Q: The target is a DUF4189 domain-containing protein from Rhodospirillales: MKWFLGPLLALQVAQSDGLTPAVTLSQEAWAGYQFYLLSMGSGTGTFAVSPDGRGWGFSYCATGNCGGDNRELALAKCKERAQFDCIVFALNDRVQVQYSVQ

The starting design is a 91-residue minibinder: GKKFNFEEILEDIEELIEEIIEVMKEVEESEDDDDEIAEVIAKIAALIVKNKITLEQIKALLEYLAEQGSPKFAELFDYLLRVAAALLEEQ

A model of the two together, with the target as the first chain:
């Protein structure tokens, strides 16, 4: 049972190798993400971006005891701003995709 | 004291200051809507990067705006400074 963690760690490392960035964030989107991180703090949240990296939206709960669905709200706000379907960029403070910043 | 260095920095970026003041009026009209505040801060931070403004100039700008603005601006300036610093570190 002690060796069960090894395969999971290897998968995480392998996901980062040889892949092109999935999204290139505009400076505004990157600034929005920094604001989201500061506002969320140690709480929970979701930050979403459009595929072209220019649209963004978020929802967070700084206390961890809020109603609503942060992922659904972040995607909806991002789509409204971008006029495109968006993807999850980060869950809480963990980025889910490869990215670069313009 | 010596305040003319502060004013010289502002003169160098006067056109940008006018743009930022207009955007900051949106902040005064906000009712604690984080989405609107985030958009304002993101616009200002992007203007700072676009115009290649130094951290010294950003601090001078924020001090000037604090003298002109409401208490609401004092709450937002910490976010703006931290966001701008993060963007400039990524250069």
């Amino acid at each position: 049972m002690k060796w069960f963690l090894g395969p999971l760690l290897a998968l995480q490392v392998a996901q980062s190798d040889g892949l092109t960035p999935a999204v290139t964030l505009s400076q505004e989107a990157w600034a929005g993400y920094q604001f989201y991180l500061l506002s969320m703090g140690s709480g929970t949240g979701t930050f979403a971006v459009s595929p072209d990296g220019r649209g963004w939206g978020f929802s967070y709960c700084a206390t961890g005891n809020c109603g609503g669905d942060n992922r659904e709200l972040a995607l909806a706000k991002c789509k409204e701003r971008a006029q495109f379907d968006c993807i999850v960029f980060a869950l809480n403070d963990r980025v889910q995709v490869q990215y670069s910043v313009q | 004291g010596k305040k003319f260095n502060f004013e010289e920095i502002l003169e160098d970026i006067e056109e940008l200051i006018e743009e930022i003041i207009e955007v900051m009026k949106e902040v005064e009209e906000s009712e604690d809507d984080d989405d609107e505040i985030a958009e304002v801060i993101a616009k200002i931070a992007a203007l700072i990067v676009k115009n290649k403004i130094t951290l010294e100039q950003i601090k001078a700008l924020l001090e000037y705006l604090a003298e002109q603005g409401s208490p609401k601006f004092a709450e937002l300036f910490d976010y703006l400074l931290r966001v701008a610093a993060a963007l400039l570190e990524e250069q």

Where do they meet?

A: Binder helices 2 and 4 lie against a target helix running through Gln27, Trp30, Ala31 and Phe35. Helix 2 also reaches the target's strand residues Trp56, Phe58 and Tyr60, and its positively charged Lys77 and Arg81. All structures and binding effects here are computed, not measured.

Q: Binder Asp34 hydrogen-bonds to target Tyr60, and binder Ala86 rests on target Gln34. True or false: Asp34→Tyr with Ala86→Asn weakens binding.

A: True, predicted binding is far weaker, so the starting design remains the running best. No reliable complex emerges. Either larger side chain might crowd the interface.

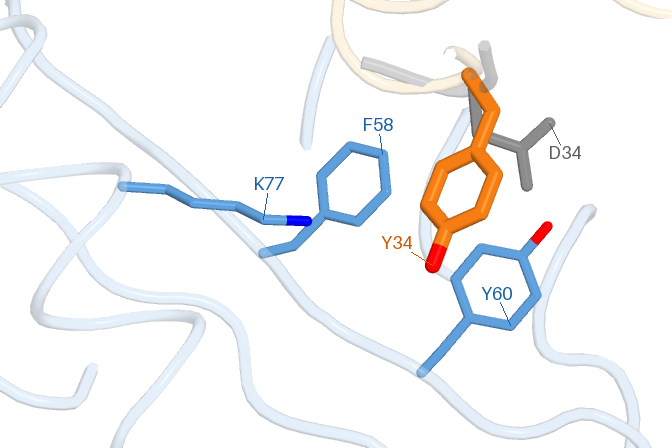
Asp34→Tyr near target Phe58, Tyr60 and Lys77, with the old side chain gray, the new one orange and target residues blue. In every panel, a dashed line is a polar contact in that particular model; only those that persist from model to model count as bonds in the text.

Q: Binder Leu47 has no stable target contact, while Tyr79 leans on target Phe35. Would Leu47→Met with Tyr79→Lys give me a better binder?

A: Yes, a better one by prediction, and the new running best. Met47 stays off the target. Lys79 keeps the Phe35 contact and hydrogen-bonds to target Ser39, while binder Lys43 now meets target Glu28. Lysine's long stem and polar tip may suit this spot, though neither mutation is tested alone.

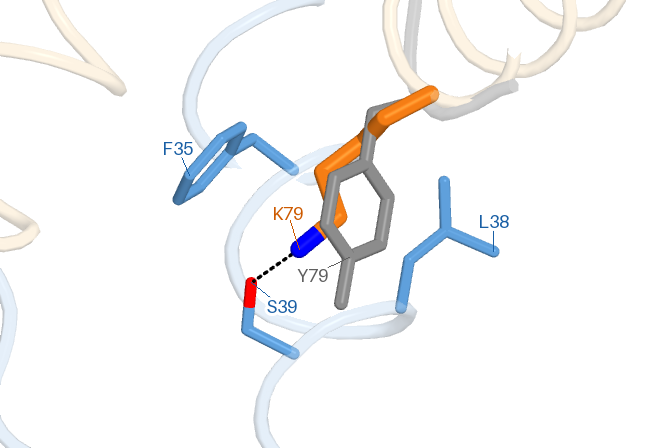
Tyr79→Lys beside target Phe35, Leu38 and Ser39.

Q: Binder Ile37, in helix 2, touches target Phe35. Is binding enhanced by Ile37→Val?

A: No, predicted binding is essentially unaltered, and isoleucine stays. Valine still reaches the ring, so the extra carbon seems dispensable.

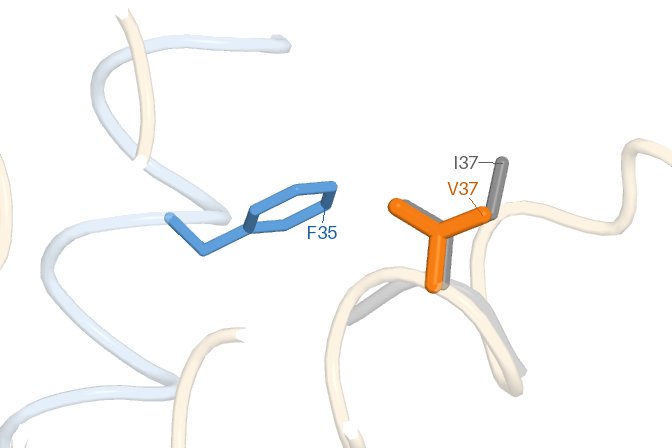
Ile37→Val beside target Phe35.

Q: Besides that Ile37 contact, binder Ala45 grazes target Ala31. True or false: Ile37→Tyr with Ala45→Met weakens binding.

A: True, it is modelled as weaker, and both are dropped. Tyr37 and Met45 contact those same partners, but binder Ala42 loses target Ala31 and binder Lys43 loses target Glu28, while other contacts form. The added bulk may shift helix 2.

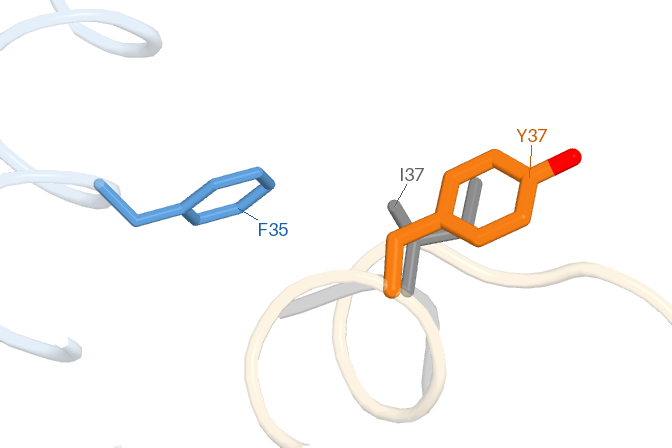
Ile37→Tyr beside target Phe35.

Q: Binder Asp34 touches and hydrogen-bonds to target Tyr60. Would ordering Asp34→Glu get me a better binder?

A: Yes, it is predicted to be better and becomes the running best. Glu34 keeps both interactions and adds contact with target Phe35, although binder Lys79 loses its bond to target Ser39. The extra methylene probably supplies reach while preserving the carboxylate.

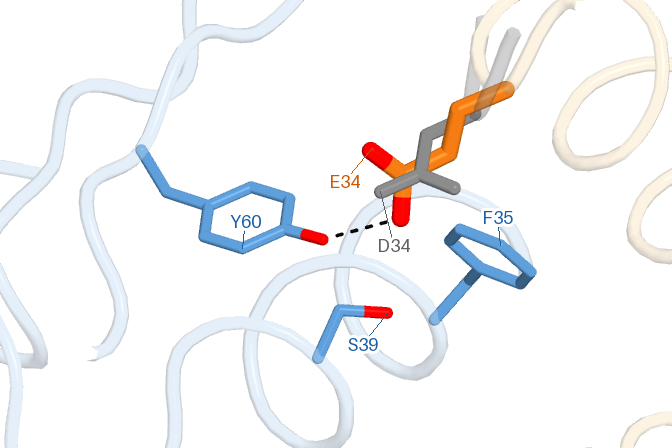
Asp34→Glu with target Phe35, Ser39 and Tyr60.

Q: In binder helix 4, Leu81 makes no lasting target contact and Glu90 only brushes target Trp30. Does Leu81→Tyr with Glu90→Ser enhance binding?

A: Yes, computed binding is enhanced, and both carry forward. Tyr81 stays clear of the target, while Ser90 hydrogen-bonds to Trp30. That bond is a plausible reason, but Tyr81 could help indirectly.

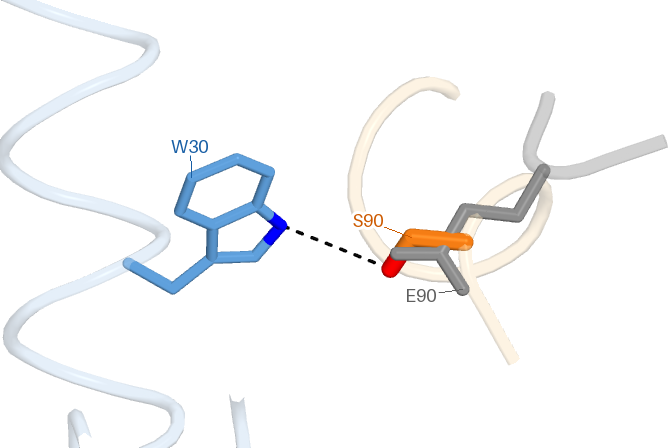
Glu90→Ser beside target Trp30.

Q: Binder Ala38 nestles among target Phe35, Trp56 and Phe58, and binder Ala86 meets target Gln34. True or false: Ala38→Gly with Ala86→His weakens binding.

A: True, it is expected to be far weaker, so neither is kept. His86 retains its partner, but Gly38 hardly reaches Phe35, and binder Glu34 and Lys79 lose that ring too. Alanine's methyl may fill a small aromatic hollow, and glycine can also destabilize a helix.

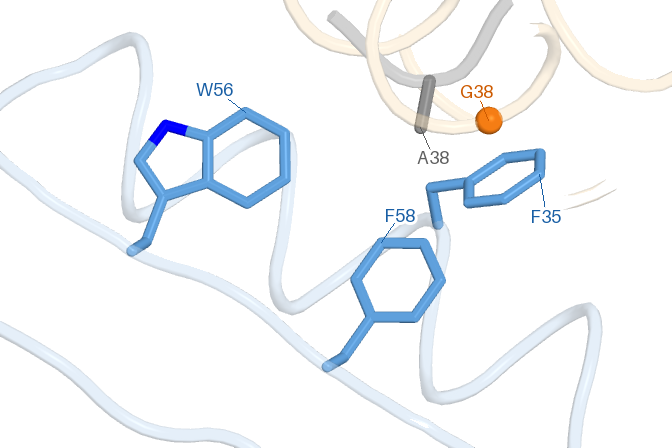
Ala38→Gly with target Phe35, Trp56 and Phe58.

Q: Binder Ala38 sits among those rings, and Ala46 lies against target Gln27 and Glu28. Would Ala38→Leu with Ala46→Ser give me a better binder?

A: No, a far worse one by prediction, and the running best stands. The binder has no convincing placement. Leucine may overfill the hollow, though the serine could also contribute.

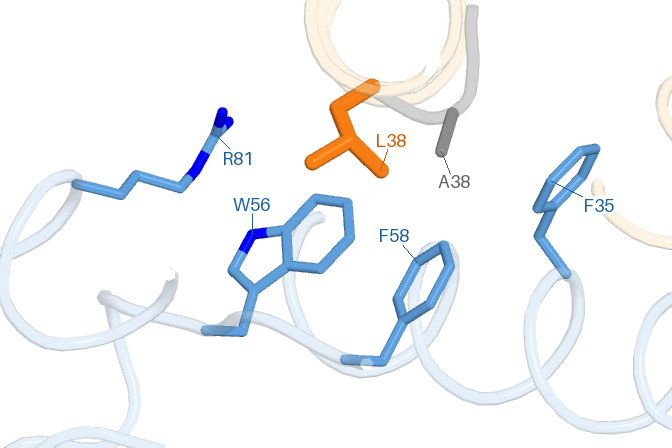
Ala38→Leu with target Phe35, Trp56, Phe58 and Arg81.

Q: Binder Ile37 contacts target Phe35, and binder Ser90 bonds to target Trp30. Is binding enhanced by Ile37→Met with Ser90→Phe?

A: No, modelled binding is about the same, so neither is adopted. Met37 keeps its partner, and Phe90 trades the hydrogen bond for packing against target Trp30 and Val101, perhaps an even exchange. Binder Glu39 loses its packing against target Arg81.

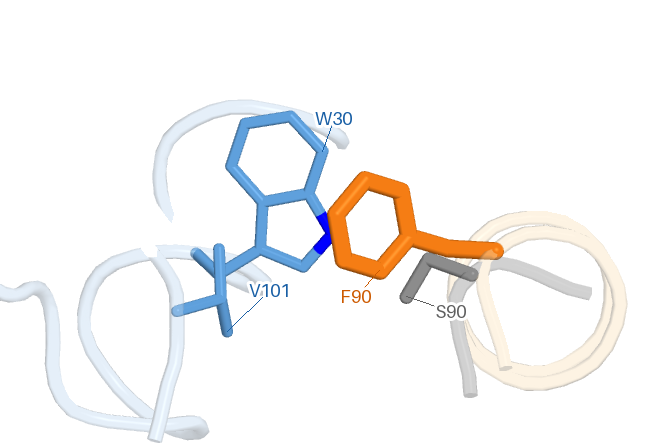
Ser90→Phe beside target Trp30 and Val101.

Q: Binder Glu39 forms a salt bridge with target Arg81, and binder Ile41 presses on target Phe35. True or false: Glu39→Gln with Ile41→Glu weakens binding.

A: True, predicted binding falls sharply, and both are discarded. No dependable complex forms. Removing a charge pair and burying a carboxylate against an aromatic ring could each be costly.

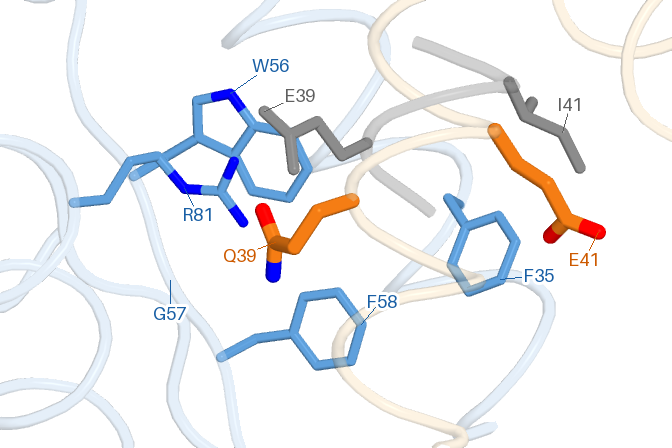
Glu39→Gln and Ile41→Glu laid onto the earlier design's pose, near target Phe35, Trp56, Phe58 and Arg81.

Q: Binder Ala42 touches target Ala31 and Trp56, while binder Val83 touches target Ala31, Gln34 and Phe35. Would ordering Ala42→Trp with Val83→Trp improve on what I have?

A: No, expect a far worse binder, leaving the running best unchanged. Its position on the target is uncertain. These snug sites probably lack room for a pair of tryptophans.

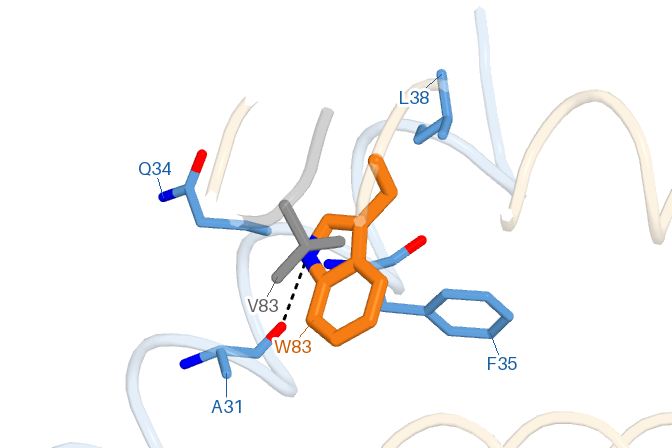
Val83→Trp with target Ala31, Gln34, Phe35 and Leu38.

Q: Binder Phe4, in a loop, and Glu8, in helix 1, have no consistent target contact. Does Phe4→Val with Glu8→Lys enhance binding?

A: No, computed binding barely shifts, and the pair is set aside. Both new residues also sit off the interface, which likely explains it.

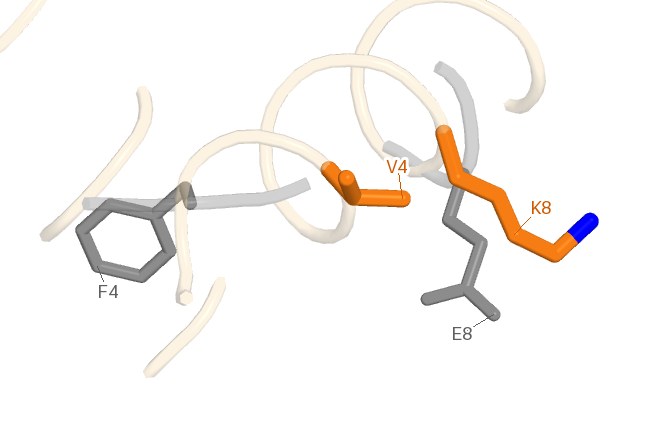
Phe4→Val and Glu8→Lys, with the old binder laid onto the new pose and no target residue close enough to draw.

Q: Binder Ala38 faces target Phe35, Trp56 and Phe58, and binder Ala45 skims target Ala31. True or false: Ala38→Met with Ala45→Gly weakens binding.

A: True, it is predicted to be far weaker, so both alanines stay. No trustworthy arrangement appears. Even flexible methionine may be too large here, and glycine may loosen helix 2.

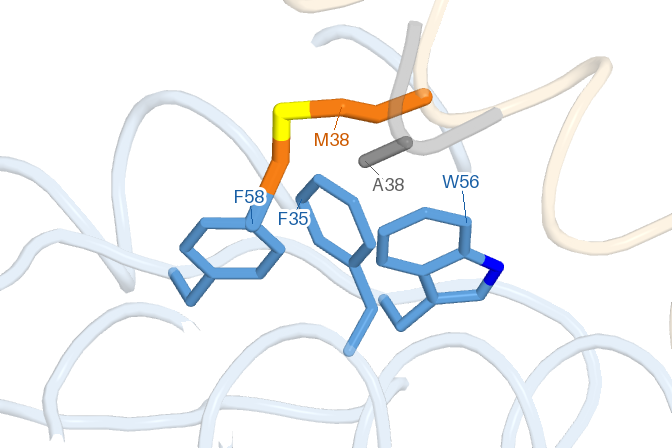
Ala38→Met with target Phe35, Trp56 and Phe58.

Q: In the running best, binder Lys79 lies on target Phe35 and again bonds to target Ser39. Would Lys79→Glu give me a better binder?

A: No, a far worse one as modelled, so lysine stays. Glu79 scarcely reaches either partner. Binder Glu34, Glu39 and Arg82 also lose packing against target Phe35, Arg81 and Leu38, respectively. A shorter, negative side chain seems unable to cover the ring as lysine or tyrosine does.

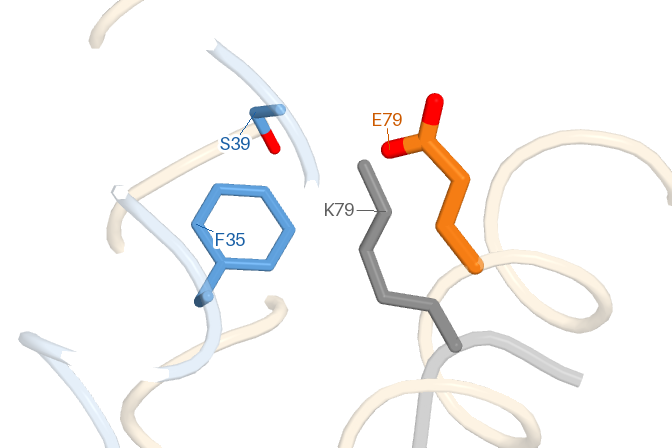
Lys79→Glu beside target Phe35 and Ser39.

Q: Binder Glu39 pairs with target Arg81, and binder Ala42 fits against target Ala31 and Trp56. Is binding enhanced by Glu39→Lys with Ala42→Ile?

A: No, predicted binding is greatly diminished, and neither is kept. Lys39 puts a positive charge beside Arg81. Ile42 adds contacts with target Glu28 and Gly32, but binder Ala38 loses target Trp56, among other shifts. Repulsion, wedging or both may be responsible.

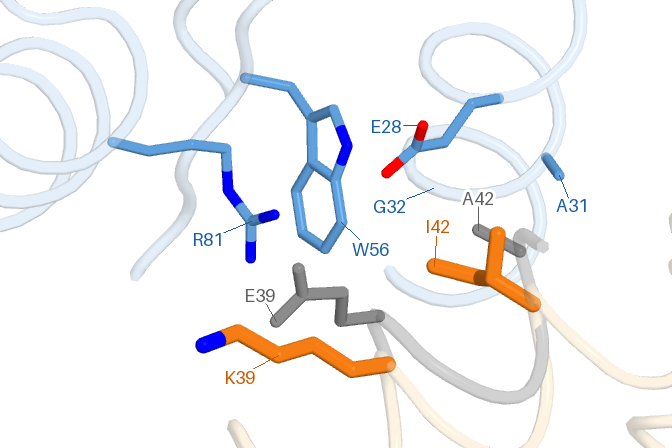
Ala42→Ile and Glu39→Lys with target Glu28, Ala31, Gly32, Trp56 and Arg81.

Q: Binder Glu63, in helix 3, has no regular target contact, while Leu87 touches target Trp30, Ala31 and Gln34. True or false: Glu63→Asp with Leu87→Val weakens binding.

A: False, it is predicted to bind more strongly and becomes the running best. Asp63 stays off the interface and Val87 keeps the same partners. Binder Glu39 and Val83 lose packing against target Arg81 and Gln34, respectively. The contacts do not explain the gain.

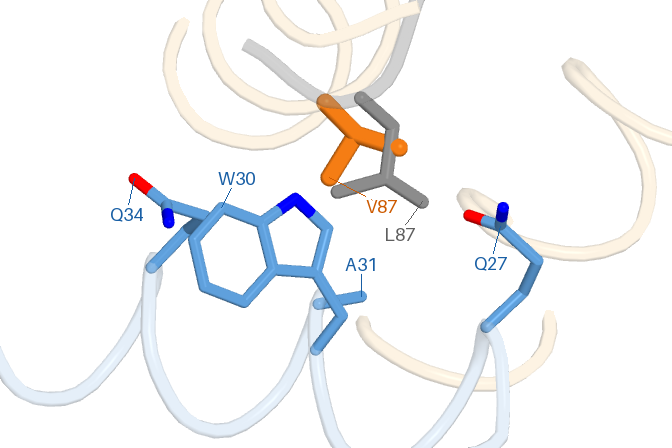
Leu87→Val with target Gln27, Trp30, Ala31 and Gln34.

Q: Binder Val83 rests on target Ala31 and Phe35, and binder Ser90 touches and bonds to target Trp30. Would ordering Val83→Lys with Ser90→Trp get me a better binder?

A: No, the prediction is far worse, and both are dropped. No reliable bound structure results. Since an earlier design tolerates phenylalanine at binder position 90, burying a charge at 83 is the likelier problem.

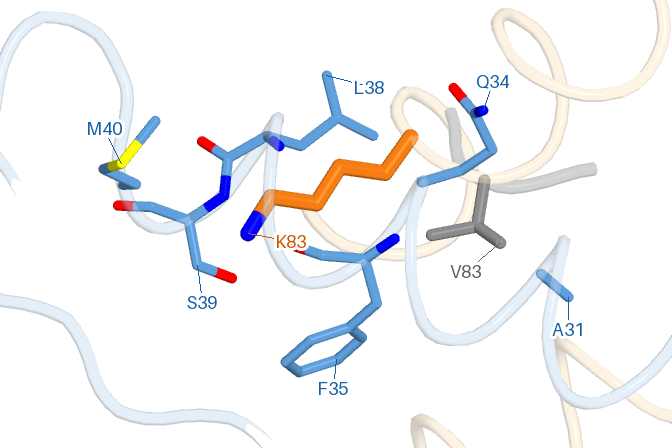
Val83→Lys laid onto the earlier design's pose, near target Ala31, Gln34, Phe35 and Leu38.

Q: Which design is best overall?

A: The one carrying Asp34→Glu, Leu47→Met, Glu63→Asp, Tyr79→Lys, Leu81→Tyr, Leu87→Val and Glu90→Ser. It is predicted to bind far better than the start, with a confidently modelled interface: GKKFNFEEILEDIEELIEEIIEVMKEVEESEDDEDEIAEVIAKIAAMIVKNKITLEQIKALLDYLAEQGSPKFAELFDKLYRVAAAVLESQ

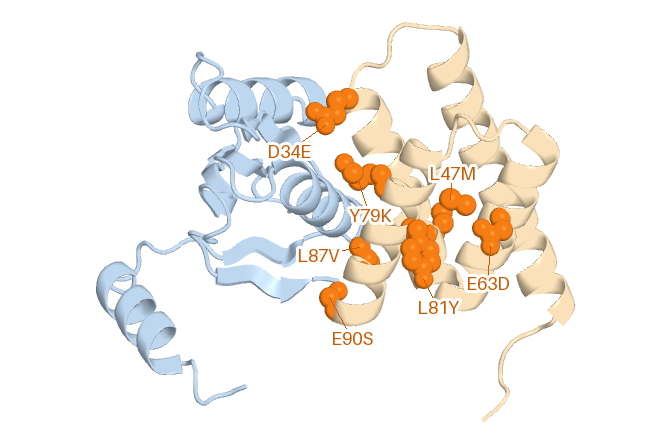
The final complex, with the target pale blue, the binder pale orange and side chains that differ from the start as orange spheres.

Q: What does this target want from a binder?

A: The predictions favor a compact nonpolar face against target Ala31, Phe35, Trp56 and Phe58, supplied by binder Ala38, Ile41, Ala42, Val83 and Val87. At its rim they favor long side chains with polar tips: binder Glu34 and Lys79 both touch target Phe35 while hydrogen-bonding to target Tyr60 and Ser39, respectively. Single mutations support those two choices. Binder Asp35, never varied, pairs with target Lys77. There is more freedom at binder position 37, which tolerates valine or methionine, and at 90, where serine or phenylalanine can meet target Trp30.

On the binder, the predictions disfavor glutamate at 79. They also argue against glycine at 38, bulk at 38 or 42, charge at 41 or 83, and giving up the acid at 39, although those warnings come from paired mutations whose separate effects remain uncertain.